Side-chain swaps in a nanobody designed against a Chloroflexota DUF3303 protein

The starting design is a 112-residue nanobody (VHH) with no well-defined position on its target, a DUF3303 domain-containing protein from Chloroflexota. All structures and binding outcomes here are computed, and none has been measured.

Target: MLFISKYKVNTEFMRDCVSRFVNQDPAAEFPEGLNLVGRWHAAGDTWGVIITETDNASLITEWAMKWSDVCEISTVPALDDEGIGPVAHAWVQTLN

Starting design: EVQLVESGGGLVQAGGSLRLSCVASGIDISRNEMAWYRQPPGNERDWVATIIDRFRHYADSVKGRFTVSRDNAKNTLYLQMNSLEPEDTATYYCWDRYANIWGQGTLVTVSS

Here is the predicted structure of the unmutated complex.
């Protein structure tokens, strides 16, 4: 299942957050079973978007809690085109 | 199938040099965050170096001696190891962030 997370770093904690991000062990950033699909950082601001995939939502909480001291993270389930396409096509057929 | 295959390990005398290769198949590594790790005999796997696009970051123990690089045309990650020391003896692994997979490793033995 895909998830979309939006993070926002509080400017007060920016030094701590960026330092931790740069100095961490990259392979240990995400718990086993939580796979990074893509990550985008806003150019010129302190927020970004992270797409992950897992069958176990508790891994998202585990990951997010490691950063809760330096940023706010909001996560929802997500669909790609393959996931949303059939639902959207079926819905449109009901509009006639 | 996504696969990483390390090669280029071997026996080398202290002060010598080796270049390790990590060939990727089933994924395009050209912009991916990739890293080298090493596992000394009887010890845990340690981070060695990371490459993200044009940026490179090194563990303090290898800084100035090791260089990570990538050849996008060959879909291959490299680790150039210079001034090797007996403490560099380990099995070396490459790792790709997005595939979240490891290679099988290549053994480097540095004799004094």
């Amino acid at each position: 299942m895909l998830f979309i997370s939006k993070y926002k770093v509080n400017t007060e904690f920016m030094r701590d957050c960026v330092s931790r991000f740069v100095n961490q062990d990259p392979a240990a950033e995400f718990p086993e079973g939580l796979n990074l699909v893509g990550r985008w950082h806003a150019a010129g601001d302190t927020w970004g978007v992270i797409i992950t995939e897992t069958d176990n939502a508790s891994l998202i909480t585990e990951w997010a809690m490691k950063w809760s001291d330096v940023c706010e993270i909001s996560t929802v389930p997500a669909l790609d085109d393959e996931g949303i396409g059939p639902v959207a096509h079926a819905w449109v057929q009901t509009l006639n | 199938e996504v696969q990483l295959v390390e090669s280029g390990g071997g026996l080398v005398q202290a002060g010598g040099s080796l270049r390790l290769s990590c060939v990727a198949s089933g994924i395009d590594i050209s912009r991916n965050e990739m890293a080298w790790y090493r596992q000394p005999p009887g010890n845990e796997r340690d981070w060695v170096a990371t490459i993200i696009d044009r940026f490179r970051h090194y563990a303090d123990s290898v800084k100035g001696r090791f260089t990570v690089s990538r050849d996008n045309a060959k879909n291959t990650l490299y680790l150039q190891m210079n001034s090797l020391e007996p403490e560099d003896t380990a099995t070396y692994y490459c790792w790709d962030r997005y595939a979240n997979i490891w290679g099988q490793g290549t053994l480097v033995t540095v004799s004094s």

Residues are numbered sequentially along each chain, not by an antibody scheme. Every swap is made in the binder, on the best design so far, called the parent.

(1) His57 to Arg in CDR2 is paired with Tyr98 to Lys in CDR3; neither old residue has assignable contacts. The variant is predicted to bind about as strongly as the parent, which is retained. Arg57 hydrogen-bonds to the backbone of target Val22, Asn23 and Gln24, while Lys98 finds no lasting partner. The new bonds bring no evident net gain.

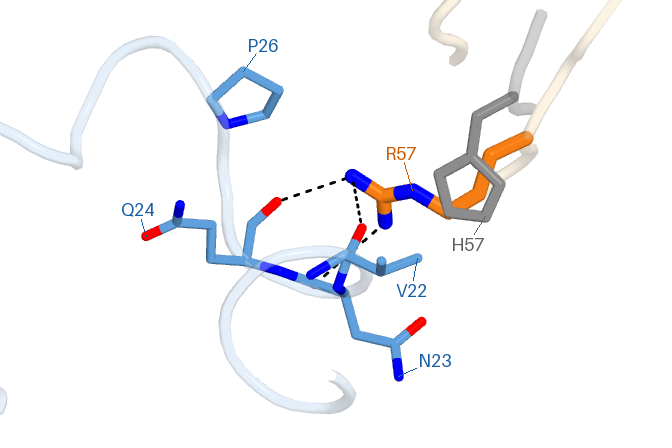
His57 to Arg near target Val22, Asn23 and Gln24, with the old side chain gray, the new one orange and target residues blue. Throughout, dashed lines are the polar contacts of just the one model drawn; the text follows the consensus of the predictions, so the two can differ.

(2) Glu33 to Asn in CDR1 accompanies Trp95 to Arg in CDR3, again with no defined prior contacts. The modelled interface is likely worse than the parent's. This variant also lacks a reliable placement, so contacts cannot explain the decline.

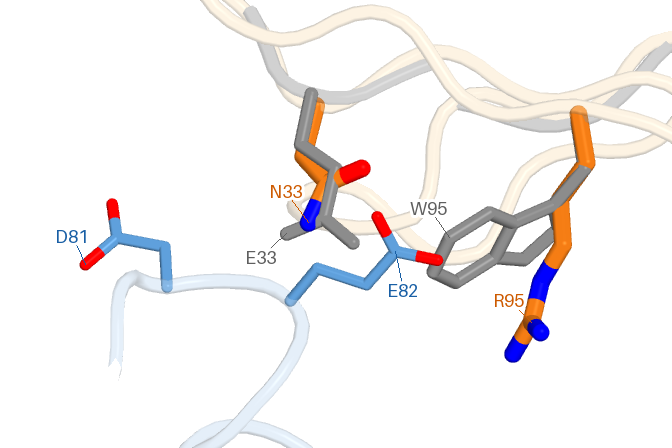
Trp95 to Arg and Glu33 to Asn near target Asp81 and Glu82, with the old binder laid onto the new pose.

(3) Phe55 to Trp and His57 to Arg alter CDR2 of the still unplaced starting design. The predicted affinity exceeds the parent's, and this variant becomes the parent. Arg57 lies against target Val22 and Asn23 and hydrogen-bonds to their backbone and that of Gln24, a role suited to its long, donor-rich side chain. Trp55 makes no persistent contact, yet Arg57 gives no gain in variant 1, so neither swap earns sole credit.

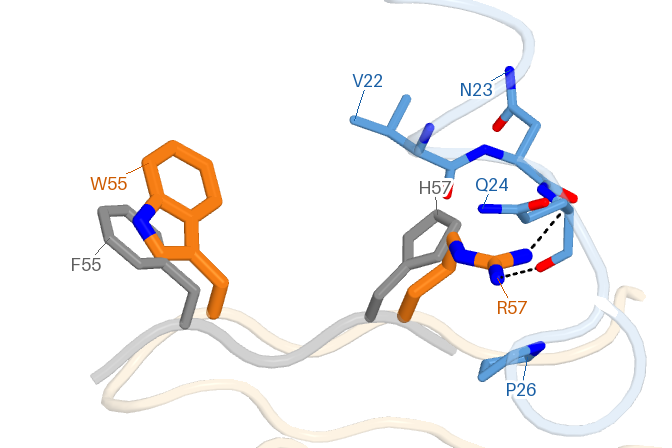
His57 to Arg and Phe55 to Trp, with target Val22, Asn23, Gln24 and Pro26.

(4) Ile52 to Thr changes a CDR2 residue without steady contacts, and Tyr98 to Lys replaces a ring resting on target Leu36 and Val37. In this binder, the pair reduces predicted binding. Neither new residue holds the target, and binder Thr50 leaves target Pro26. Lost packing may contribute, but the swaps' effects cannot be separated.

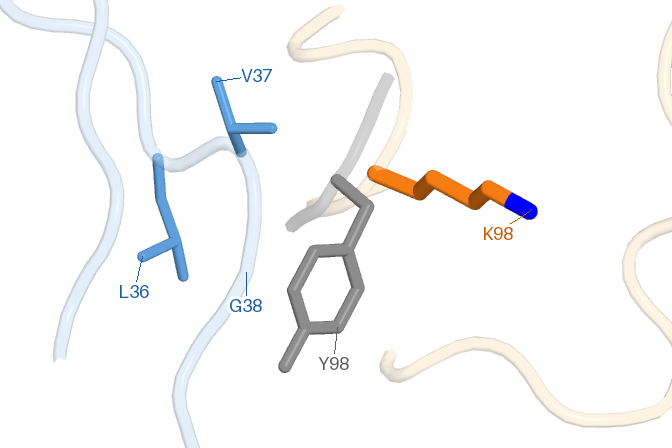
Tyr98 to Lys beside target Leu36, Val37 and Gly38.

(5) Arg57 to Ala is combined with Arg97 to Ile in CDR3. Arg57 bonds to the target backbone from Val22 to Gln24. Arg97 bonds to the backbone of target Pro26, packs against Pro26 and Leu36, and forms a salt bridge with Glu29, close to the like-charged Arg39. Modelled engagement of the target wanes. Ala57 loses contact and Ile97 keeps only target Leu36, while binder Glu33 pairs with target Arg39 but also nears the acidic Glu29. Losing the arginines' polar bonds is the likely cost.

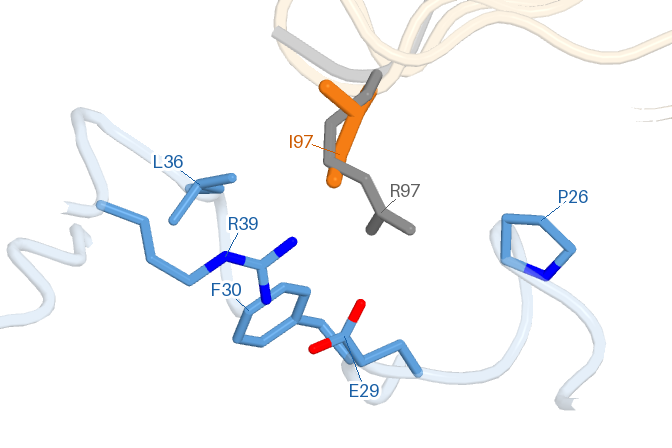
Arg97 to Ile among target Pro26, Glu29, Leu36 and Arg39.

(6) Arg97 to Tyr replaces the partner of target Pro26 and Glu29, and Asn100 to Gln lengthens a CDR3 residue hydrogen-bonded to target Asn35. The variant is predicted to bind far less strongly than the parent. It has no dependable pose, perhaps partly because tyrosine cannot supply the salt bridge.

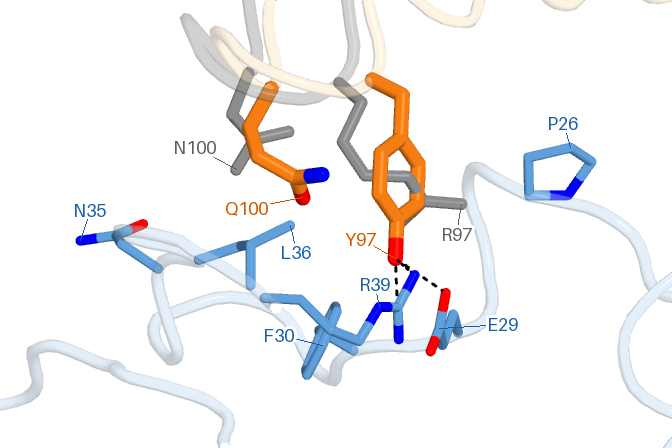
Arg97 to Tyr and Asn100 to Gln, with target Pro26, Glu29 and Asn35.

(7) Arg97 to Lys and Tyr98 to Asn change neighbours that together cover target Pro26, Glu29, Leu36 and Val37. The computed interface is likely far worse than the parent's. The binder cannot be placed reliably, suggesting that a positive charge at 97 is insufficient in this combination.

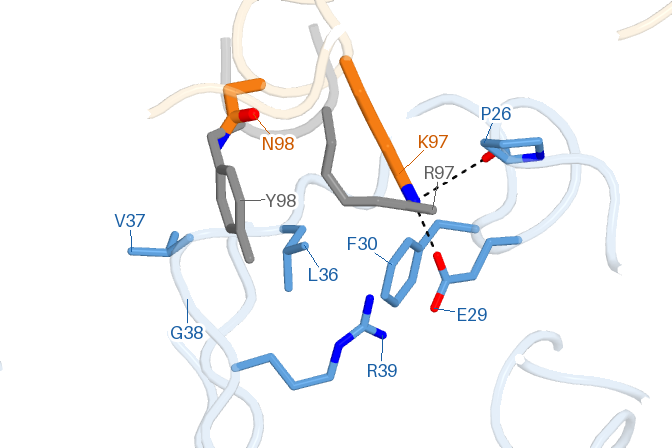
Arg97 to Lys and Tyr98 to Asn, with target Pro26, Glu29, Leu36 and Val37.

(8) Arg57 to Ser shortens the residue bonded along target Val22 to Gln24, and Tyr98 to Leu replaces the ring on target Leu36 and Val37. The expected affinity trails the parent's. Ser57 bonds only to the Val22 backbone and Leu98 makes no stable contact, although binder Trp47 gains target Asn23 and Asp25. Serine is probably too short to span the same backbone.

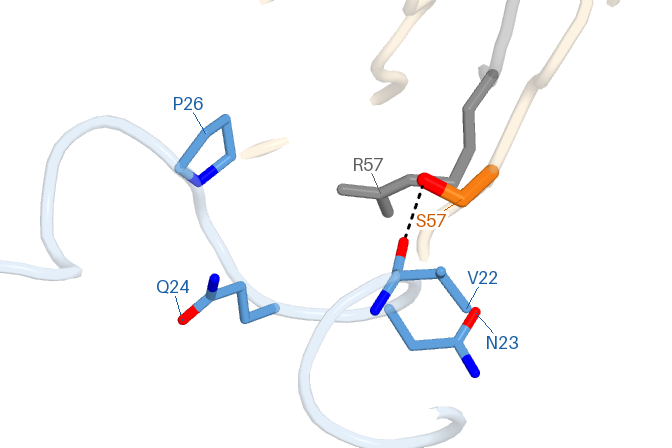
Arg57 to Ser beside target Val22, Asn23 and Gln24.

(9) Arg54 to Ser removes a CDR2 charge with no regular target partner, while Tyr98 to Lys replaces the contact with target Leu36 and Val37. Together they boost predicted binding, and both are carried forward. Neither new residue touches the target steadily, but framework Trp47 gains target Asp25. Since Lys98 also appears in neutral and weaker variants, the benefit may come from Ser54 or the combination, presumably indirectly.

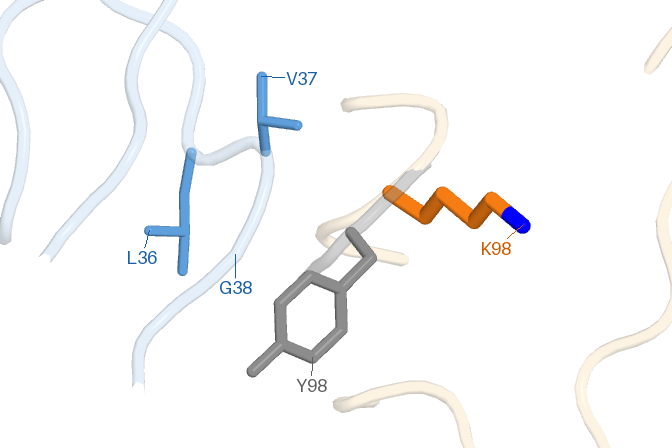
Tyr98 to Lys next to target Leu36, Val37 and Gly38.

(10) Trp55 to Tyr and Trp95 to Tyr shrink two rings, the first now lying on target Phe21 and Val22, the second on target Pro26 and Ala27. Predicted engagement falls sharply. No clear pose remains; one or both nonpolar patches may need tryptophan's broader face.

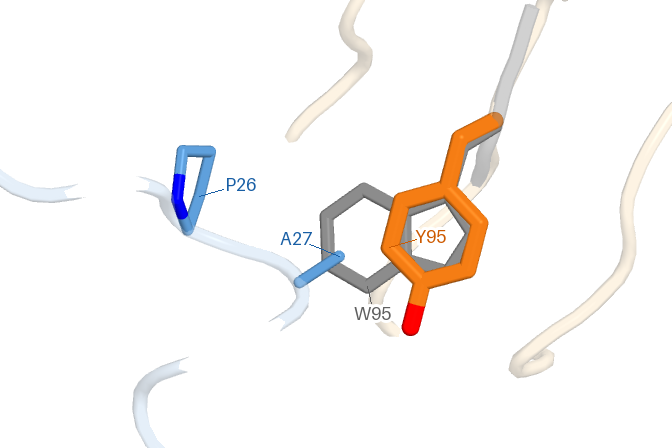
Trp95 to Tyr near target Pro26 and Ala27, with the variant laid onto the parent's pose.

(11) Thr50 to Asn changes a CDR2 contact with target Pro26, and Trp55 to His replaces the ring over target Phe21 and Val22. The variant is predicted to bind less strongly than the parent. Asn50 keeps Pro26, but His55 disengages. Binder Arg57 gains target Asn23, while binder Trp47 and Arg97 lose packing on target Asp25 and Pro26, respectively. The smaller, more polar histidine probably covers the hydrophobic patch poorly.

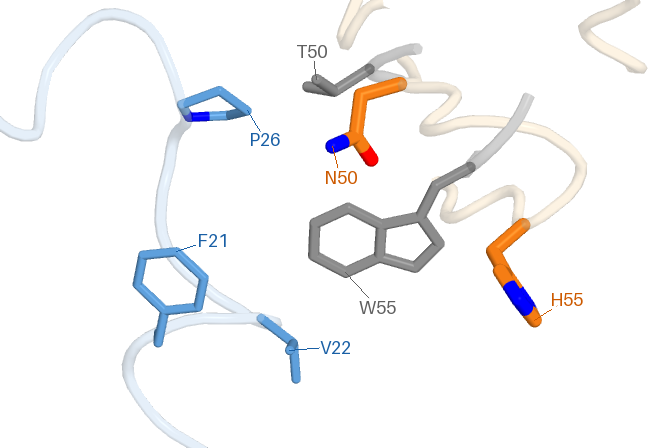
Thr50 to Asn and Trp55 to His, with target Phe21, Val22 and Pro26.

(12) Ala35 to Arg enlarges a CDR1 residue that grazes target Pro26, and Arg57 to Tyr replaces a donor to the backbone of target Phe21, Val22 and Gln24. The modelled interface is likely far worse than the parent's. The pose becomes uncertain, plausibly through crowding at Pro26, lost backbone bonds, or both.

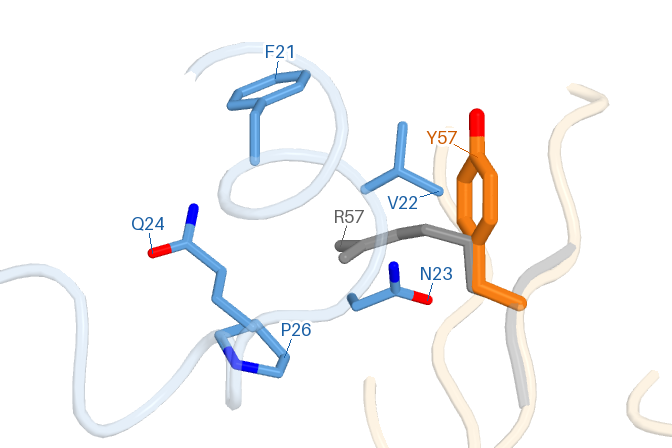
Arg57 to Tyr near target Phe21, Val22 and Gln24, with the variant laid onto the parent's pose.

(13) Ile52 to Thr and Asp53 to Gly alter adjacent CDR2 residues, neither in sustained contact with the target. The predicted affinity exceeds the parent's, and this variant becomes the parent. The new residues also lack such contact. Framework Tyr37 gains target Pro26, while binder Arg57 releases target Val22 and Gln24. Glycine may let the loop settle differently, but the contacts do not establish a cause.

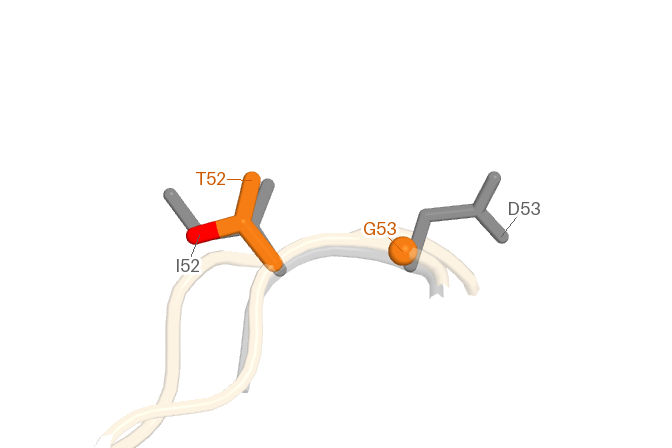
Ile52 to Thr and Asp53 to Gly, with no target residue close enough to be drawn.

(14) Thr50 to Tyr enlarges a contact with target Pro26. Arg97 to Ser shortens the residue that bonds to target Pro26 and Glu29 and now lies against Phe30 as well as Leu36. The pair greatly reduces predicted binding. Tyr50 stays on Pro26, but Ser97 detaches, and binder Tyr37 and Trp47 lose target Pro26 and Asn23, respectively. Serine probably lacks the necessary reach and charge.

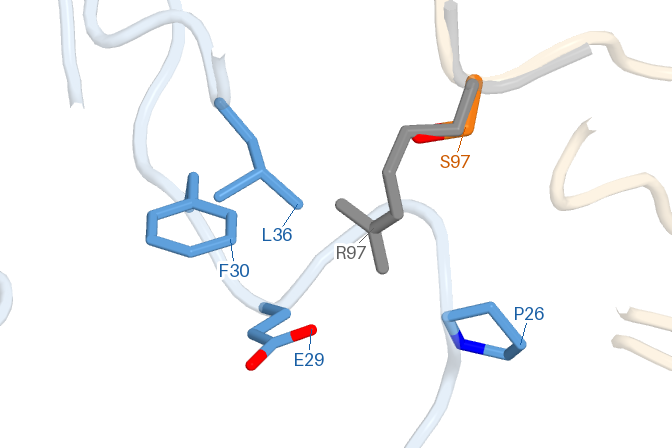
Arg97 to Ser among target Pro26, Glu29, Phe30 and Leu36.

(15) Ala35 to Ile and Thr50 to Asn both border target Pro26, which alanine brushes and threonine rests against. Computed engagement weakens greatly. Both new residues meet Pro26, yet framework Tyr37 loses it and framework Trp102 leaves target Ala27. Added bulk may hold the target helix away from the framework.

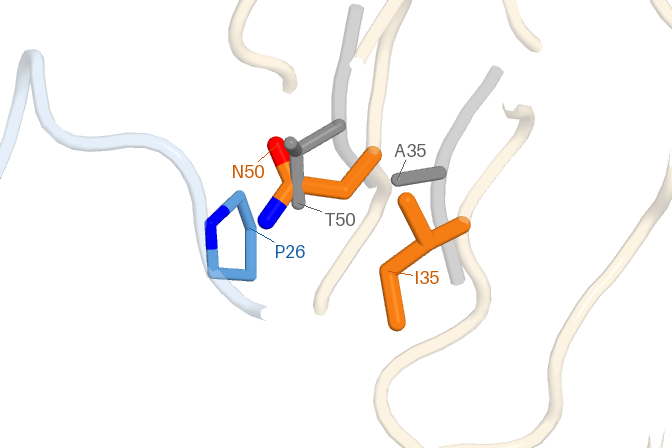
Thr50 to Asn and Ala35 to Ile around target Pro26.

(16) Glu33 to Val changes a marginal contact with target Pro26, and Asn100 to Arg changes a residue now without a steady partner. The variant is predicted to bind far less strongly than the parent. Val33 sits free and Arg100 bonds to the backbone of target Leu34, but binder Arg97 loses target Pro26 and Phe30. The new bond may come at the cost of displacing CDR3.

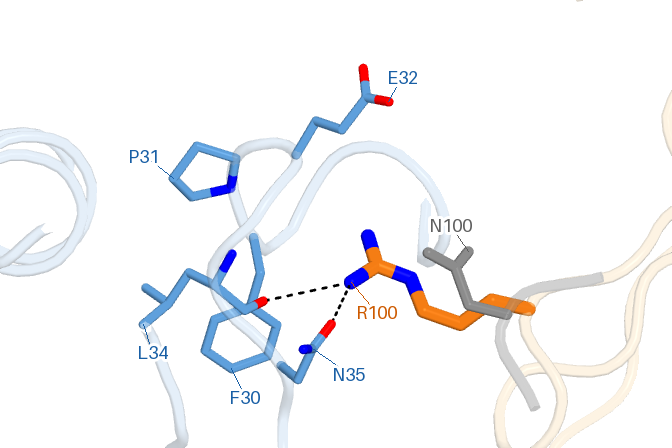
Asn100 to Arg near target Phe30, Leu34 and Asn35.

(17) Thr50 to Asn and Arg97 to Ile replace two partners of target Pro26, the latter also paired with target Glu29. The modelled interface is likely far worse than the parent's. Both new residues only skim Pro26; binder Tyr37 and Trp95 lose it, and Trp102 loses target Ala27. Gains by binder Trp47 and Arg57 around target Phe21 to Gln24 apparently cannot compensate.

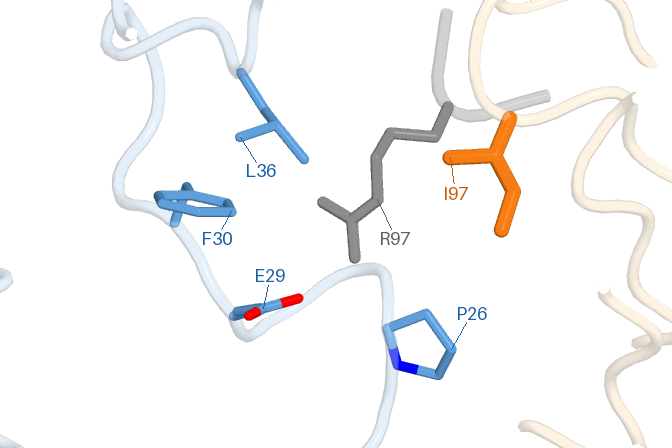
Arg97 to Ile among target Pro26, Glu29, Phe30 and Leu36.

(18) Ala35 to Lys and Thr50 to Leu enlarge the light and the closer contact with target Pro26, respectively. The expected affinity trails the parent's by a wide margin. No trustworthy pose emerges, consistent with limited room around the proline and the cost of burying a charge.

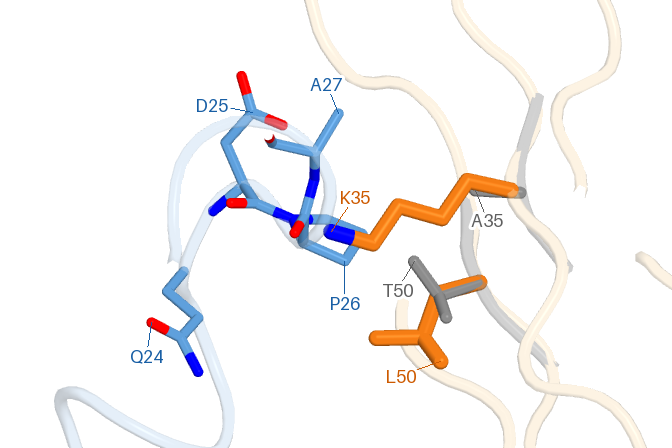
Thr50 to Leu and Ala35 to Lys near target Asp25, Pro26 and Ala27, with the variant laid onto the parent's pose.

(19) Thr50 to Met lengthens a contact with target Pro26, and Arg97 to Lys changes the residue spanning target Pro26, Glu29, Phe30 and Leu36. The pair greatly reduces predicted binding. Met50 touches Pro26, but binder Tyr37 no longer does. Lys97 keeps the salt bridge without the backbone bond or packing, suggesting that arginine's flat guanidinium group offers more than charge.

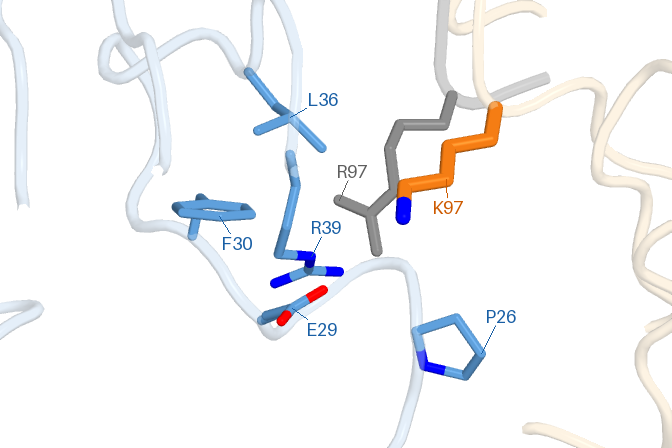
Arg97 to Lys among target Pro26, Glu29, Phe30, Leu36 and Arg39.

The best design is variant 13, carrying Thr52, Gly53, Ser54, Trp55, Arg57 and Lys98. It is predicted to bind far better than the starting design, with moderate confidence in the modelled interface.

Final design: EVQLVESGGGLVQAGGSLRLSCVASGIDISRNEMAWYRQPPGNERDWVATITGSWRRYADSVKGRFTVSRDNAKNTLYLQMNSLEPEDTATYYCWDRKANIWGQGTLVTVSS

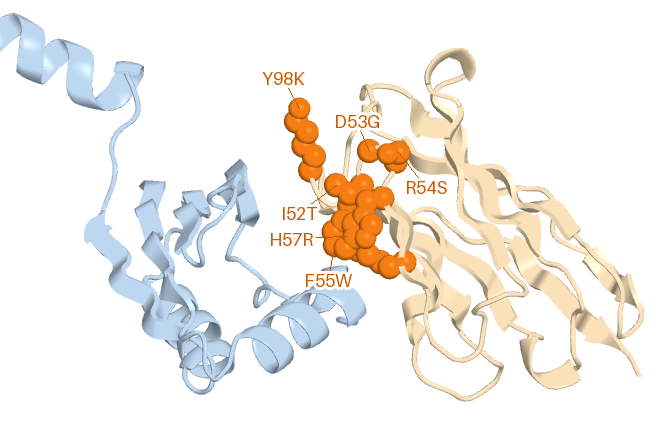
The final complex, with the target pale blue, the binder pale orange and side chains that differ from the start as orange spheres.

The predictions favor a binder that surrounds the target's helical Pro26 and Ala27 with aromatic side chains. Binder Tyr37, Trp47, Trp95 and Trp102 provide this surface, with Tyr37 also hydrogen-bonding to target Asp25 and the Ala27 backbone. On one flank, a broad ring such as binder Trp55 covers target Phe21 and Val22. On the other, binder Arg97 combines a salt bridge to target Glu29, a bond to the Pro26 backbone and packing on Phe30 and Leu36. Binder Arg57 is favored in earlier parents, although it is not among the final design's main contacts.

The predictions also favor small residues facing the proline, namely binder Ala35 and Thr50, and accommodate smaller side chains at 52 to 54, outside the contact surface. Because all swaps come in pairs, these individual preferences are inferences. The changes to avoid are added bulk at 35 or 50, smaller rings in place of Trp55 or Trp95, and replacement of Arg97, even by lysine.